Designing a nanobody against a Methylocystaceae methyltransferase

The target was a class I SAM-dependent methyltransferase from Methylocystaceae: MLPHFVQRTYSRLKRNLWQLPLTGAPGPFRSEAKRDGDLAAEIAAYEKSAGLAHGAGSLPLRTLLRIEQLLPEGEVSSVETGCGKSTIFFSRISKKHRVFCLDDRDAGASSSVGYFMDCPATRMEAVDVVFGPTQATLPLFKGHEPYDIVMIDGPHGFPFPELEYYYFYPHLKQDGLLVLDDIHIATIGRLADFIAEDRMFELVECIGATAIFRRTAAPTFDPFGDGWWEQGFNRRRADFNKHVHLLDGKRRKPFSFEGRF

The starting nanobody, numbered sequentially rather than by an antibody scheme, was: QVQLVETGGGLVQPGGSLKLSCAASGSISSFLIIGWYRQAPGKQRELVATMSGTGRTRSEDSVKGRFTISRDNAKNTVYLQMNSLKPEDTAVYYCNAKPFNEAGKEYWGQGTQVTVSS

This is the structural model for those sequences.
């Protein structure tokens, strides 16, 4: 049991974290405003000139253009896990674009880092990069700022998309976008279902295997708390015996919530 | 902590040339981007030319064709070759670098004065 002084100090820190995540007033959404220099054409030309050795696994340009239309007006602060075509794109439309990715510069023509760094269209002065696996880098990172968009596209295996979600959701502005790629993968699809049922988010659109959520005005779920009973996914699945099918062939006593809530 | 030291500034006549050097205390291949900014009296600091860690360069339109950024990895030094200098190029020139893995951090040198005057 923690000393009384330590418990009180910890509680004060938690409250301050909860007060930060909703910044700025909601603004009008972007319309079909043009960007400088036909960015889409520049990226398409680069994809053609860079050859077929790279470009696999990137969000399609059409998806990136649609995401831009859905962003709030004004200066954009963006962050992604993974890198590549999206990095080129957001270097031009964001004031600041932060990237968490593996250092693959030694992969030659297959390098995603080399791909965006070699592209003439990339506005490198807008980009910050943190190299390393996100399970190692995100827990130590202290430089989060309010984001207008978070794109989760790092490792696909459970629980890495969930880990990335954990470290980013407290920093997403109201009306900002959460983009989750590869929802066709069952564990990532379950994360998408969780987010879609959470009060903090509304599903805006799915484009192929990419889900786009908007941050609502709902209070931020405490990243240091254990309020699992407030989460929509869990509320909808309160009957434990219906939702854990691997246990269907094994008898269990009915679970009771009396005294647990 | 990264240190950047600029040298090579001075007084030059219009049409003349200078070569600026920026020596880094660490490997310049460990930077995401390194390059040159300038600030004329009473004006905001502006980008001049940059080089990515892979060697890709970018220059502002006002200096394209006249200024060339290059590097020497063995010396951990980035250069700005300035040709066909004009009086409007008069400014303090700063070396700037953004490292990998220190998101939001930028390192600046102390600056070197370039004066283009008859």
């Amino acid at each position: 049991m923690l000393p009384h002084f330590v418990q009180r100090t910890y509680s004060r820190l938690k409250r301050n974290l909860w007060q930060l995540p909703l910044t700025g007033a909601p603004g009008p959404f972007r319309s079909e405003a043009k960007r400088d220099g036909d960015l889409a054409a520049e990226i398409a030309a680069y994809e053609k000139s860079a050859g077929l050795a790279h470009g696999a696994g990137s969000l399609p340009l059409r998806t990136l253009l649609r995401i831009e239309q859905l962003l709030p007006e004004g200066e954009v602060s963006s962050v992604e896990t993974g890198c590549g075509k999206s990095t080129i794109f957001f270097s031009r439309i964001s004031k600041k674009h932060r990237v968490f990715c593996l250092d693959d510069r030694d992969a030659g023509a297959s390098s995603s880092v080399g791909y965006f760094m070699d592209c003439p269209a990339t506005r490198m002065e807008a980009v910050d990069v943190v190299f390393g696996p996100t399970q190692a880098t995100l827990p130590l990172f202290k430089g989060h700022e309010p984001y207008d968009i978070v794109m989760i596209d790092g490792p696909h295996g459970f629980p890495f998309p969930e880990l990335e979600y954990y470290y980013f959701y407290p920093h997403l502005k109201q009306d900002g976008l959460l983009v989750l790629d590869d929802i066709h993968i069952a564990t990532i699809g379950r994360l998408a279902d969780f987010i879609a049922e959470d009060r903090m988010f509304e599903l805006v659109e799915c484009i192929g295997a990419t889900a786009i959520f908007r941050r609502t005005a709902a209070p931020t779920f405490d990243p240091f708390g254990d309020g699992w009973w407030e989460q929509g996914f869990n509320r909808r699945r309160a009957d434990f015996n219906k939702h854990v099918h691997l246990l269907d062939g094994k008898r269990r006593k009915p679970f009771s919530f009396e005294g647990r809530f | 902590q990264v240190q950047l030291v600029e040298t090579g500034g001075g007084l030059v006549q219009p049409g003349g040339s200078l070569k600026l050097s920026c020596a880094a205390s660490g490997s310049i291949s460990s930077f995401l981007i390194i390059g040159w900014y300038r600030q004329a009296p009473g004006k905001q600091r502006e980008l001049v030319a940059t080089m990515s860690g892979t060697g890709r360069t970018r220059s502002e339109d006002s200096v394209k064709g006249r200024f060339t950024i290059s590097r020497d990895n063995a010396k951990n030094t980035v250069y700005l070759q300035m040709n066909s200098l004009k009086p409007e190029d008069t400014a303090v020139y700063y070396c700037n670098a953004k490292p990998f893995n220190e998101a939001g951090k930028e390192y600046w040198g102390q600056g070197t004065q370039v004066t283009v005057s008859s």

However plausible they seem, all structures and binding effects here were computed, not measured.

Round one tried R56F/R58E in the binder's CDR2. R56 had hydrogen-bonded to the backbone of target D118 and rested against P120, while R58 touched target R123 and formed a salt bridge with E125. The pair made predicted binding much weaker. No reliable complex emerged, perhaps because phenylalanine cannot donate that hydrogen bond and glutamate would repel E125.

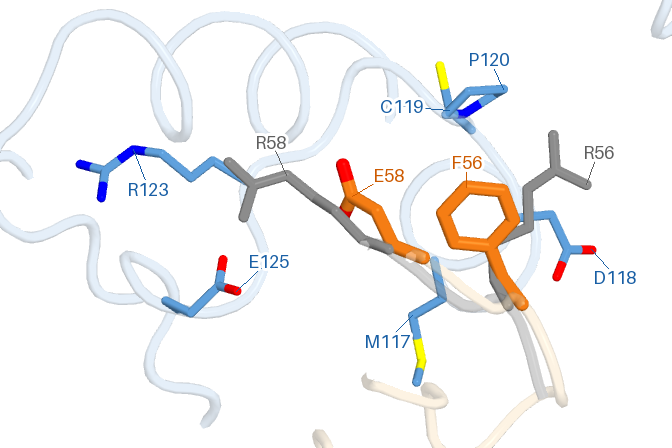
R56F/R58E near target D118, P120, R123 and E125, with old side chains gray, new ones orange and target residues blue. Throughout, dashed lines are the polar contacts of just the one model drawn; the discussion ignores those that don't recur across predictions.

Round two tested E102W, at a CDR3 position with no lasting target contact. The computed verdict on binding: greatly worsened. The nanobody could not be placed with confidence, and the contacts did not explain why.

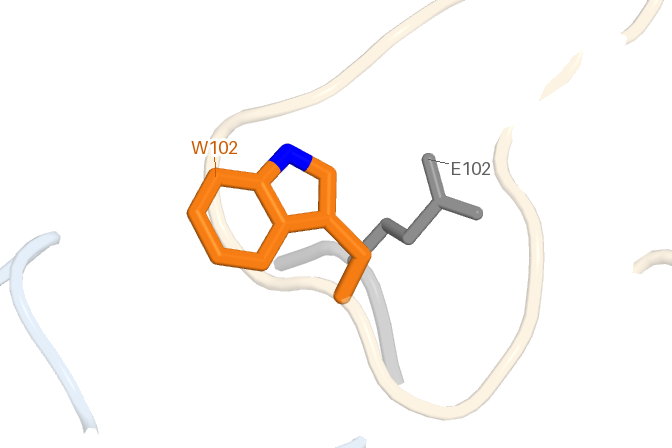
E102W, with no target residue close enough to draw.

Next came T54S/R56D in CDR2. T54 had touched target M117 and, like R56, hydrogen-bonded to target D118. With these mutations, predicted affinity fell sharply. The binding geometry became uncertain, possibly because the new aspartate put negative charge beside the acidic D118.

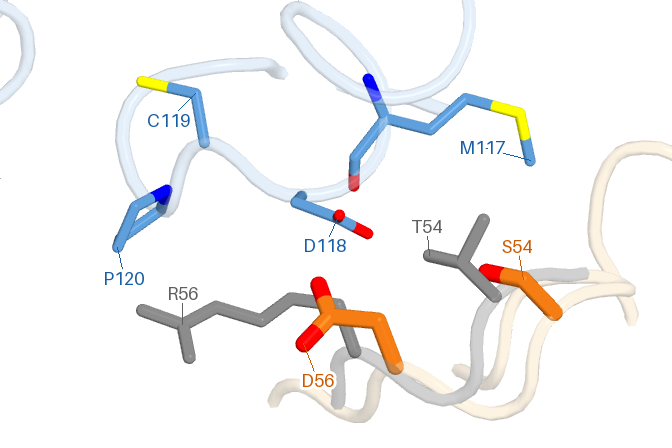
T54S/R56D beside target M117, D118, C119 and P120.

Round four brought S52T/A103P. S52 in CDR2 had grazed target M117, and A103 in CDR3 lay against target R98, D128 and F141. The mutations made modelled binding stronger, and this design replaced the start as the incumbent. T52 reached target M124, while P103 kept alanine's partners and added target V130. Either small gain in nonpolar contact could have helped, as could proline's stiffening of the loop.

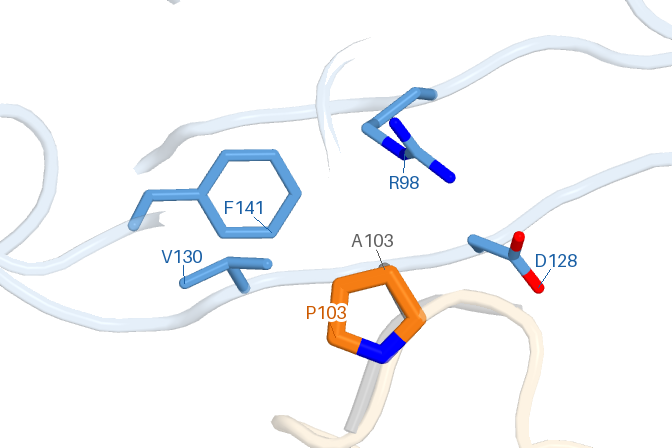
A103P among target R98, D128, V130 and F141.

Round five tried R58G/F100N. In the incumbent, R58 bonded to target E125 and the backbone of P120 and T122, while F100 in CDR3 touched target R105, M117, V129 and F131. The predicted binding verdict: much worse. No convincing arrangement remained. A more flexible CDR2 or a polar amide in a largely greasy patch may have been responsible.

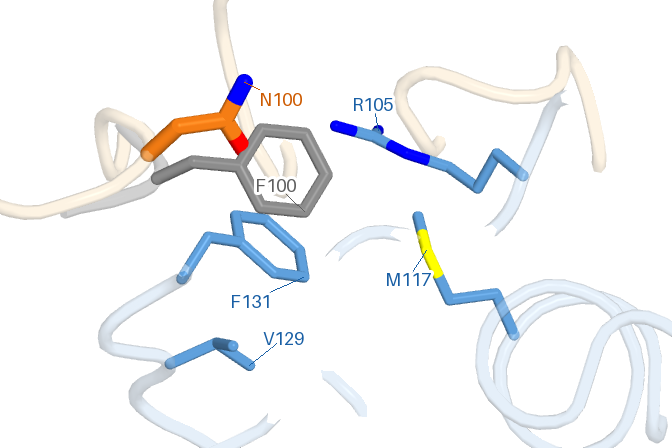
F100N near target R105, M117, V129 and F131.

R56L/K98H followed. R56 had engaged target D118 and P120, while K98 in CDR3 formed a salt bridge with target D128 and hydrogen bonds to the backbone of E125 and V127. With this pair, expected affinity dropped steeply. L56 merely rested on D118, and H98 only brushed target K96 and E125. Both replacements probably lacked the reach and charge to sustain the polar bonds.

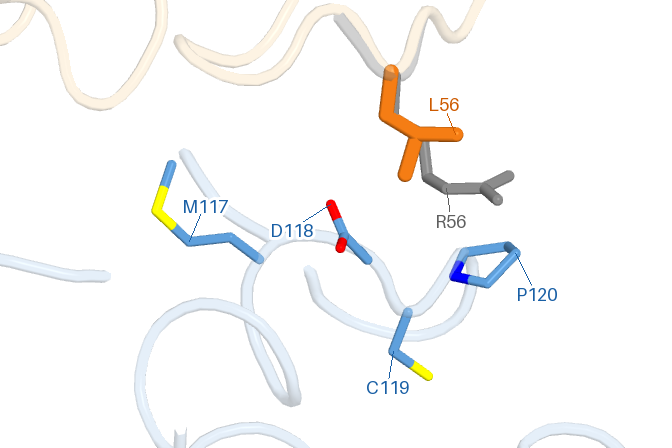
R56L beside target M117, D118, C119 and P120.

Round seven combined I33L/R58T. I33 in CDR1 had touched target M124, and R58 still held target P120, T122 and E125. The combination made predicted binding stronger and became the incumbent. L33 covered both M124 and E125, while T58 had no steady partner. Binder R56 traded its backbone bond at target D118 for bonds to the backbone of M117, C119 and T122. That rearrangement or the leucine's fit may have outweighed the lost salt bridge.

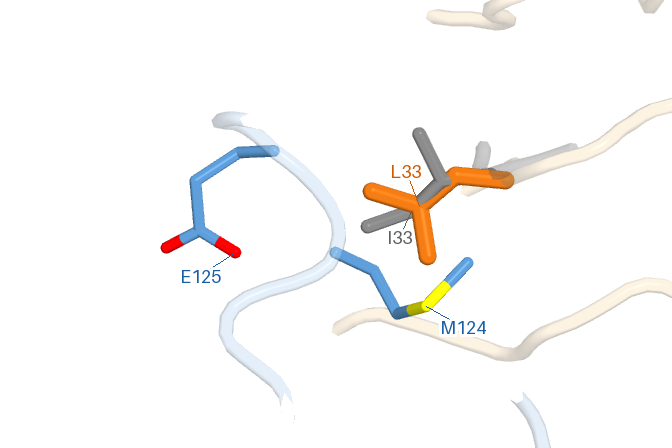
I33L next to target M124 and E125.

Round eight put F100I/G104L into CDR3. F100 had lain against target R105, M117, V129 and F131, and the backbone of G104 hydrogen-bonded to target D128. The modelled verdict on binding: far worse. There was no dependable bound structure. The loop may have needed glycine's small size and flexibility, though the isoleucine could also have been at fault.

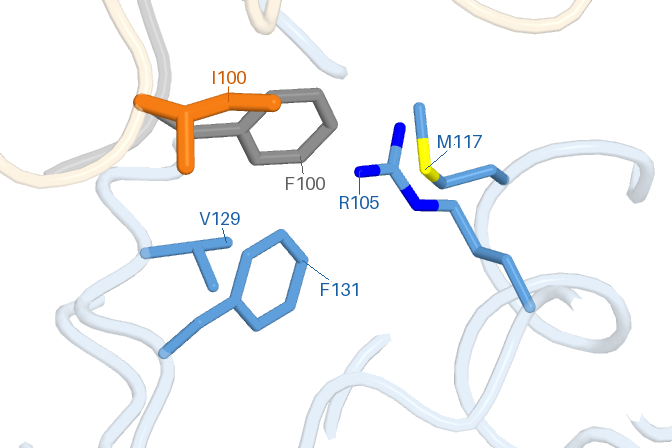
F100I near target R105, M117, V129 and F131.

Round nine tested L32F in CDR1, where leucine nestled against target M117, M124 and V129. With L32F, computed affinity fell a long way. The ring added target F116 and V127, but binder T54 lost target M117 and binder R56 lost its bond to target T122. The extra bulk seemingly won contacts at CDR2's expense.

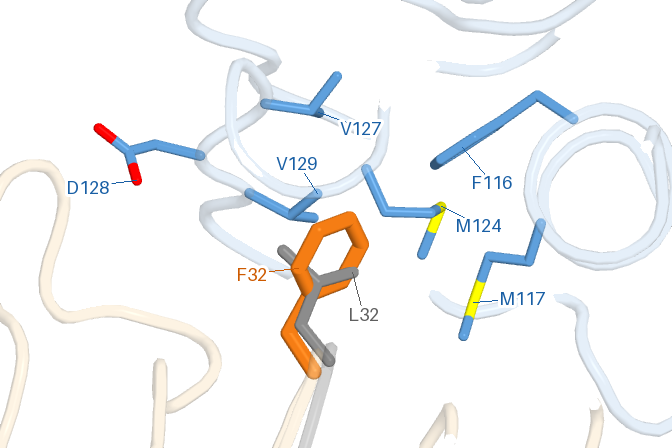
L32F among target F116, M117, M124, V127 and V129.

Round ten tried T54I/P103L. T54 had touched target M117 and bonded to D118, while P103 sat against target R98, D128, V130 and F141. The pair made predicted binding far weaker. L103 kept the same neighbors, but I54 retained only M117, and binder R56 shifted from the backbone of target M117 and C119 back to D118. Losing threonine's hydroxyl or proline's rigidity could explain the decline.

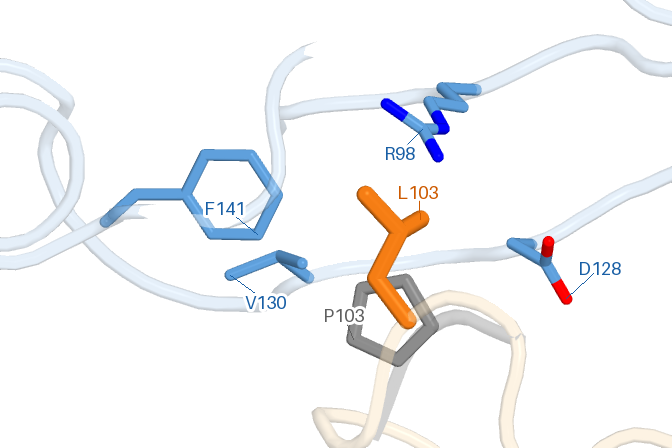
P103L among target R98, D128, V130 and F141.

Round eleven made F100P alone, removing the aromatic ring that met target R105, M117, V129 and F131. The computed binding verdict: improved, giving a new incumbent. P100 touched only F131, but the backbone of binder S30 gained a hydrogen bond to R105, and binder L32 exchanged target M117 and M124 for D128 and F131. A compact proline may have steadied CDR3 while letting CDR1 settle differently.

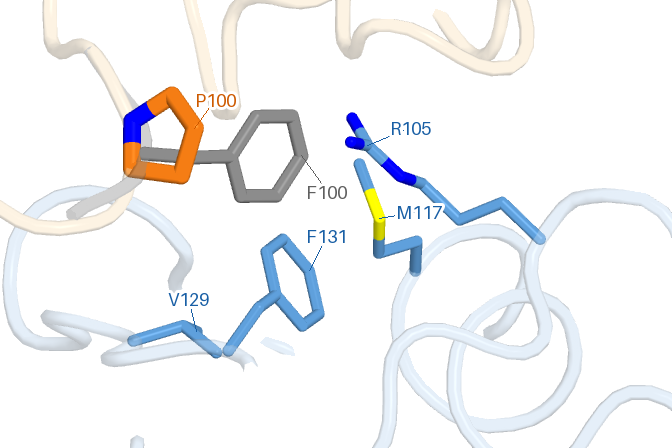
F100P near target R105, M117, V129 and F131.

Round twelve returned to CDR2 with T52I/T54Y. T52 now only skimmed target M117 and M124, and T54 still held target M117 and D118. With both mutations, predicted affinity fell heavily. I52 made fuller contact, but Y54 left its partners for target R105, and binder R56 lost its bond to target T122. Tyrosine was probably too long to bond where threonine had.

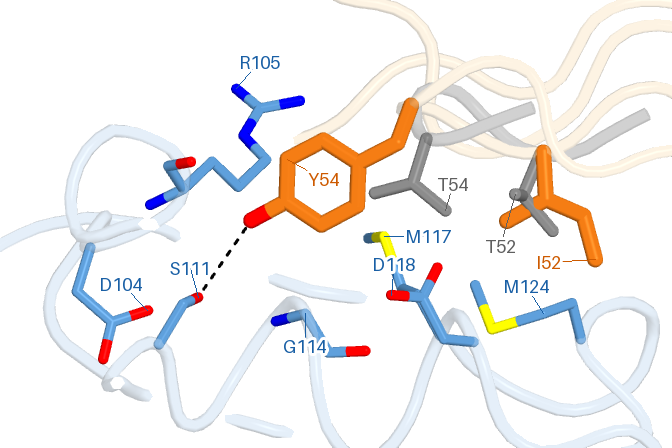
T52I/T54Y near target R105, M117, D118 and M124.

K98N/P103W came next, in CDR3. K98 had paired with target D128 and the backbone of M124, E125 and V127, while P103 touched target R98, D128, V130 and F141. The mutations made modelled binding much weaker. N98 kept only the V127 bond, and W103 only V130 and F141. The missing charge, an oversized ring, or both likely accounted for the loss.

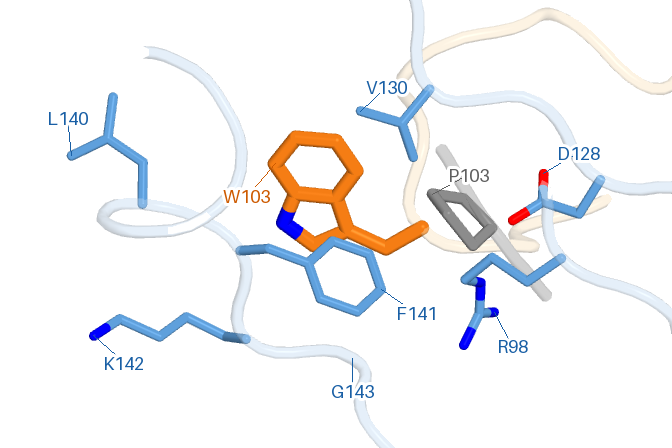
P103W near target R98, D128, V130 and F141.

Round fourteen tried P99L/E106Q, at CDR3 positions that made no consistent contact with the target. The predicted verdict on binding: improved, and both mutations were kept. Neither new residue engaged the target steadily, and binder L32 lost touch with target F131, so the contacts left the gain unexplained.

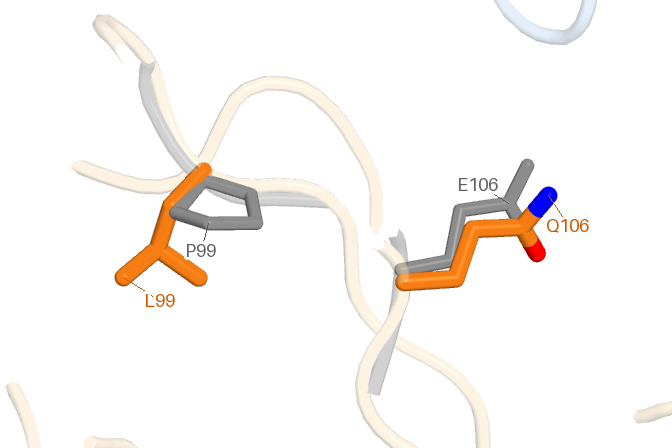
P99L/E106Q, with no target residue close enough to draw.

The best design overall carried I33L/S52T/R58T/P99L/F100P/A103P/E106Q. It had a confidently modelled interface and was predicted to bind far better than the start: QVQLVETGGGLVQPGGSLKLSCAASGSISSFLLIGWYRQAPGKQRELVATMTGTGRTTSEDSVKGRFTISRDNAKNTVYLQMNSLKPEDTAVYYCNAKLPNEPGKQYWGQGTQVTVSS

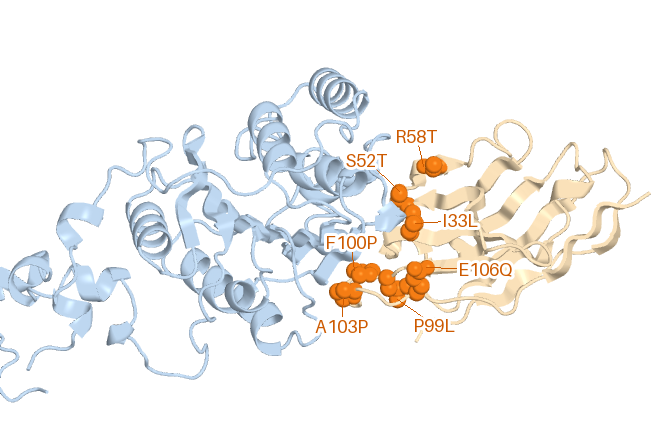
The final complex, with the target pale blue, the binder pale orange and side chains that differ from the start as orange spheres.

For this target, the predictions favored long, positively charged side chains that reach backbone oxygens near acidic residues: binder R56 along target M117 to T122, and binder K98 along target M124 to D128. They also favored a small hydrogen-bonding threonine at binder position 54, facing target D118, and a CDR3 that bonds to target V129 and F131 through N101 and to target D128 through G104. None of these binder residues was mutated alone, so their individual importance remained an inference.

Around those anchors, the predictions preferred moderately sized nonpolar residues: leucines at binder positions 32 and 33, and prolines at 100 and 103, facing target F131 and F141 respectively. The binder's R58 salt bridge and F100 ring were dispensable. Designs that gave up R56 or K98 fared poorly, as did every design that introduced a large aromatic side chain, even when it touched more of the target.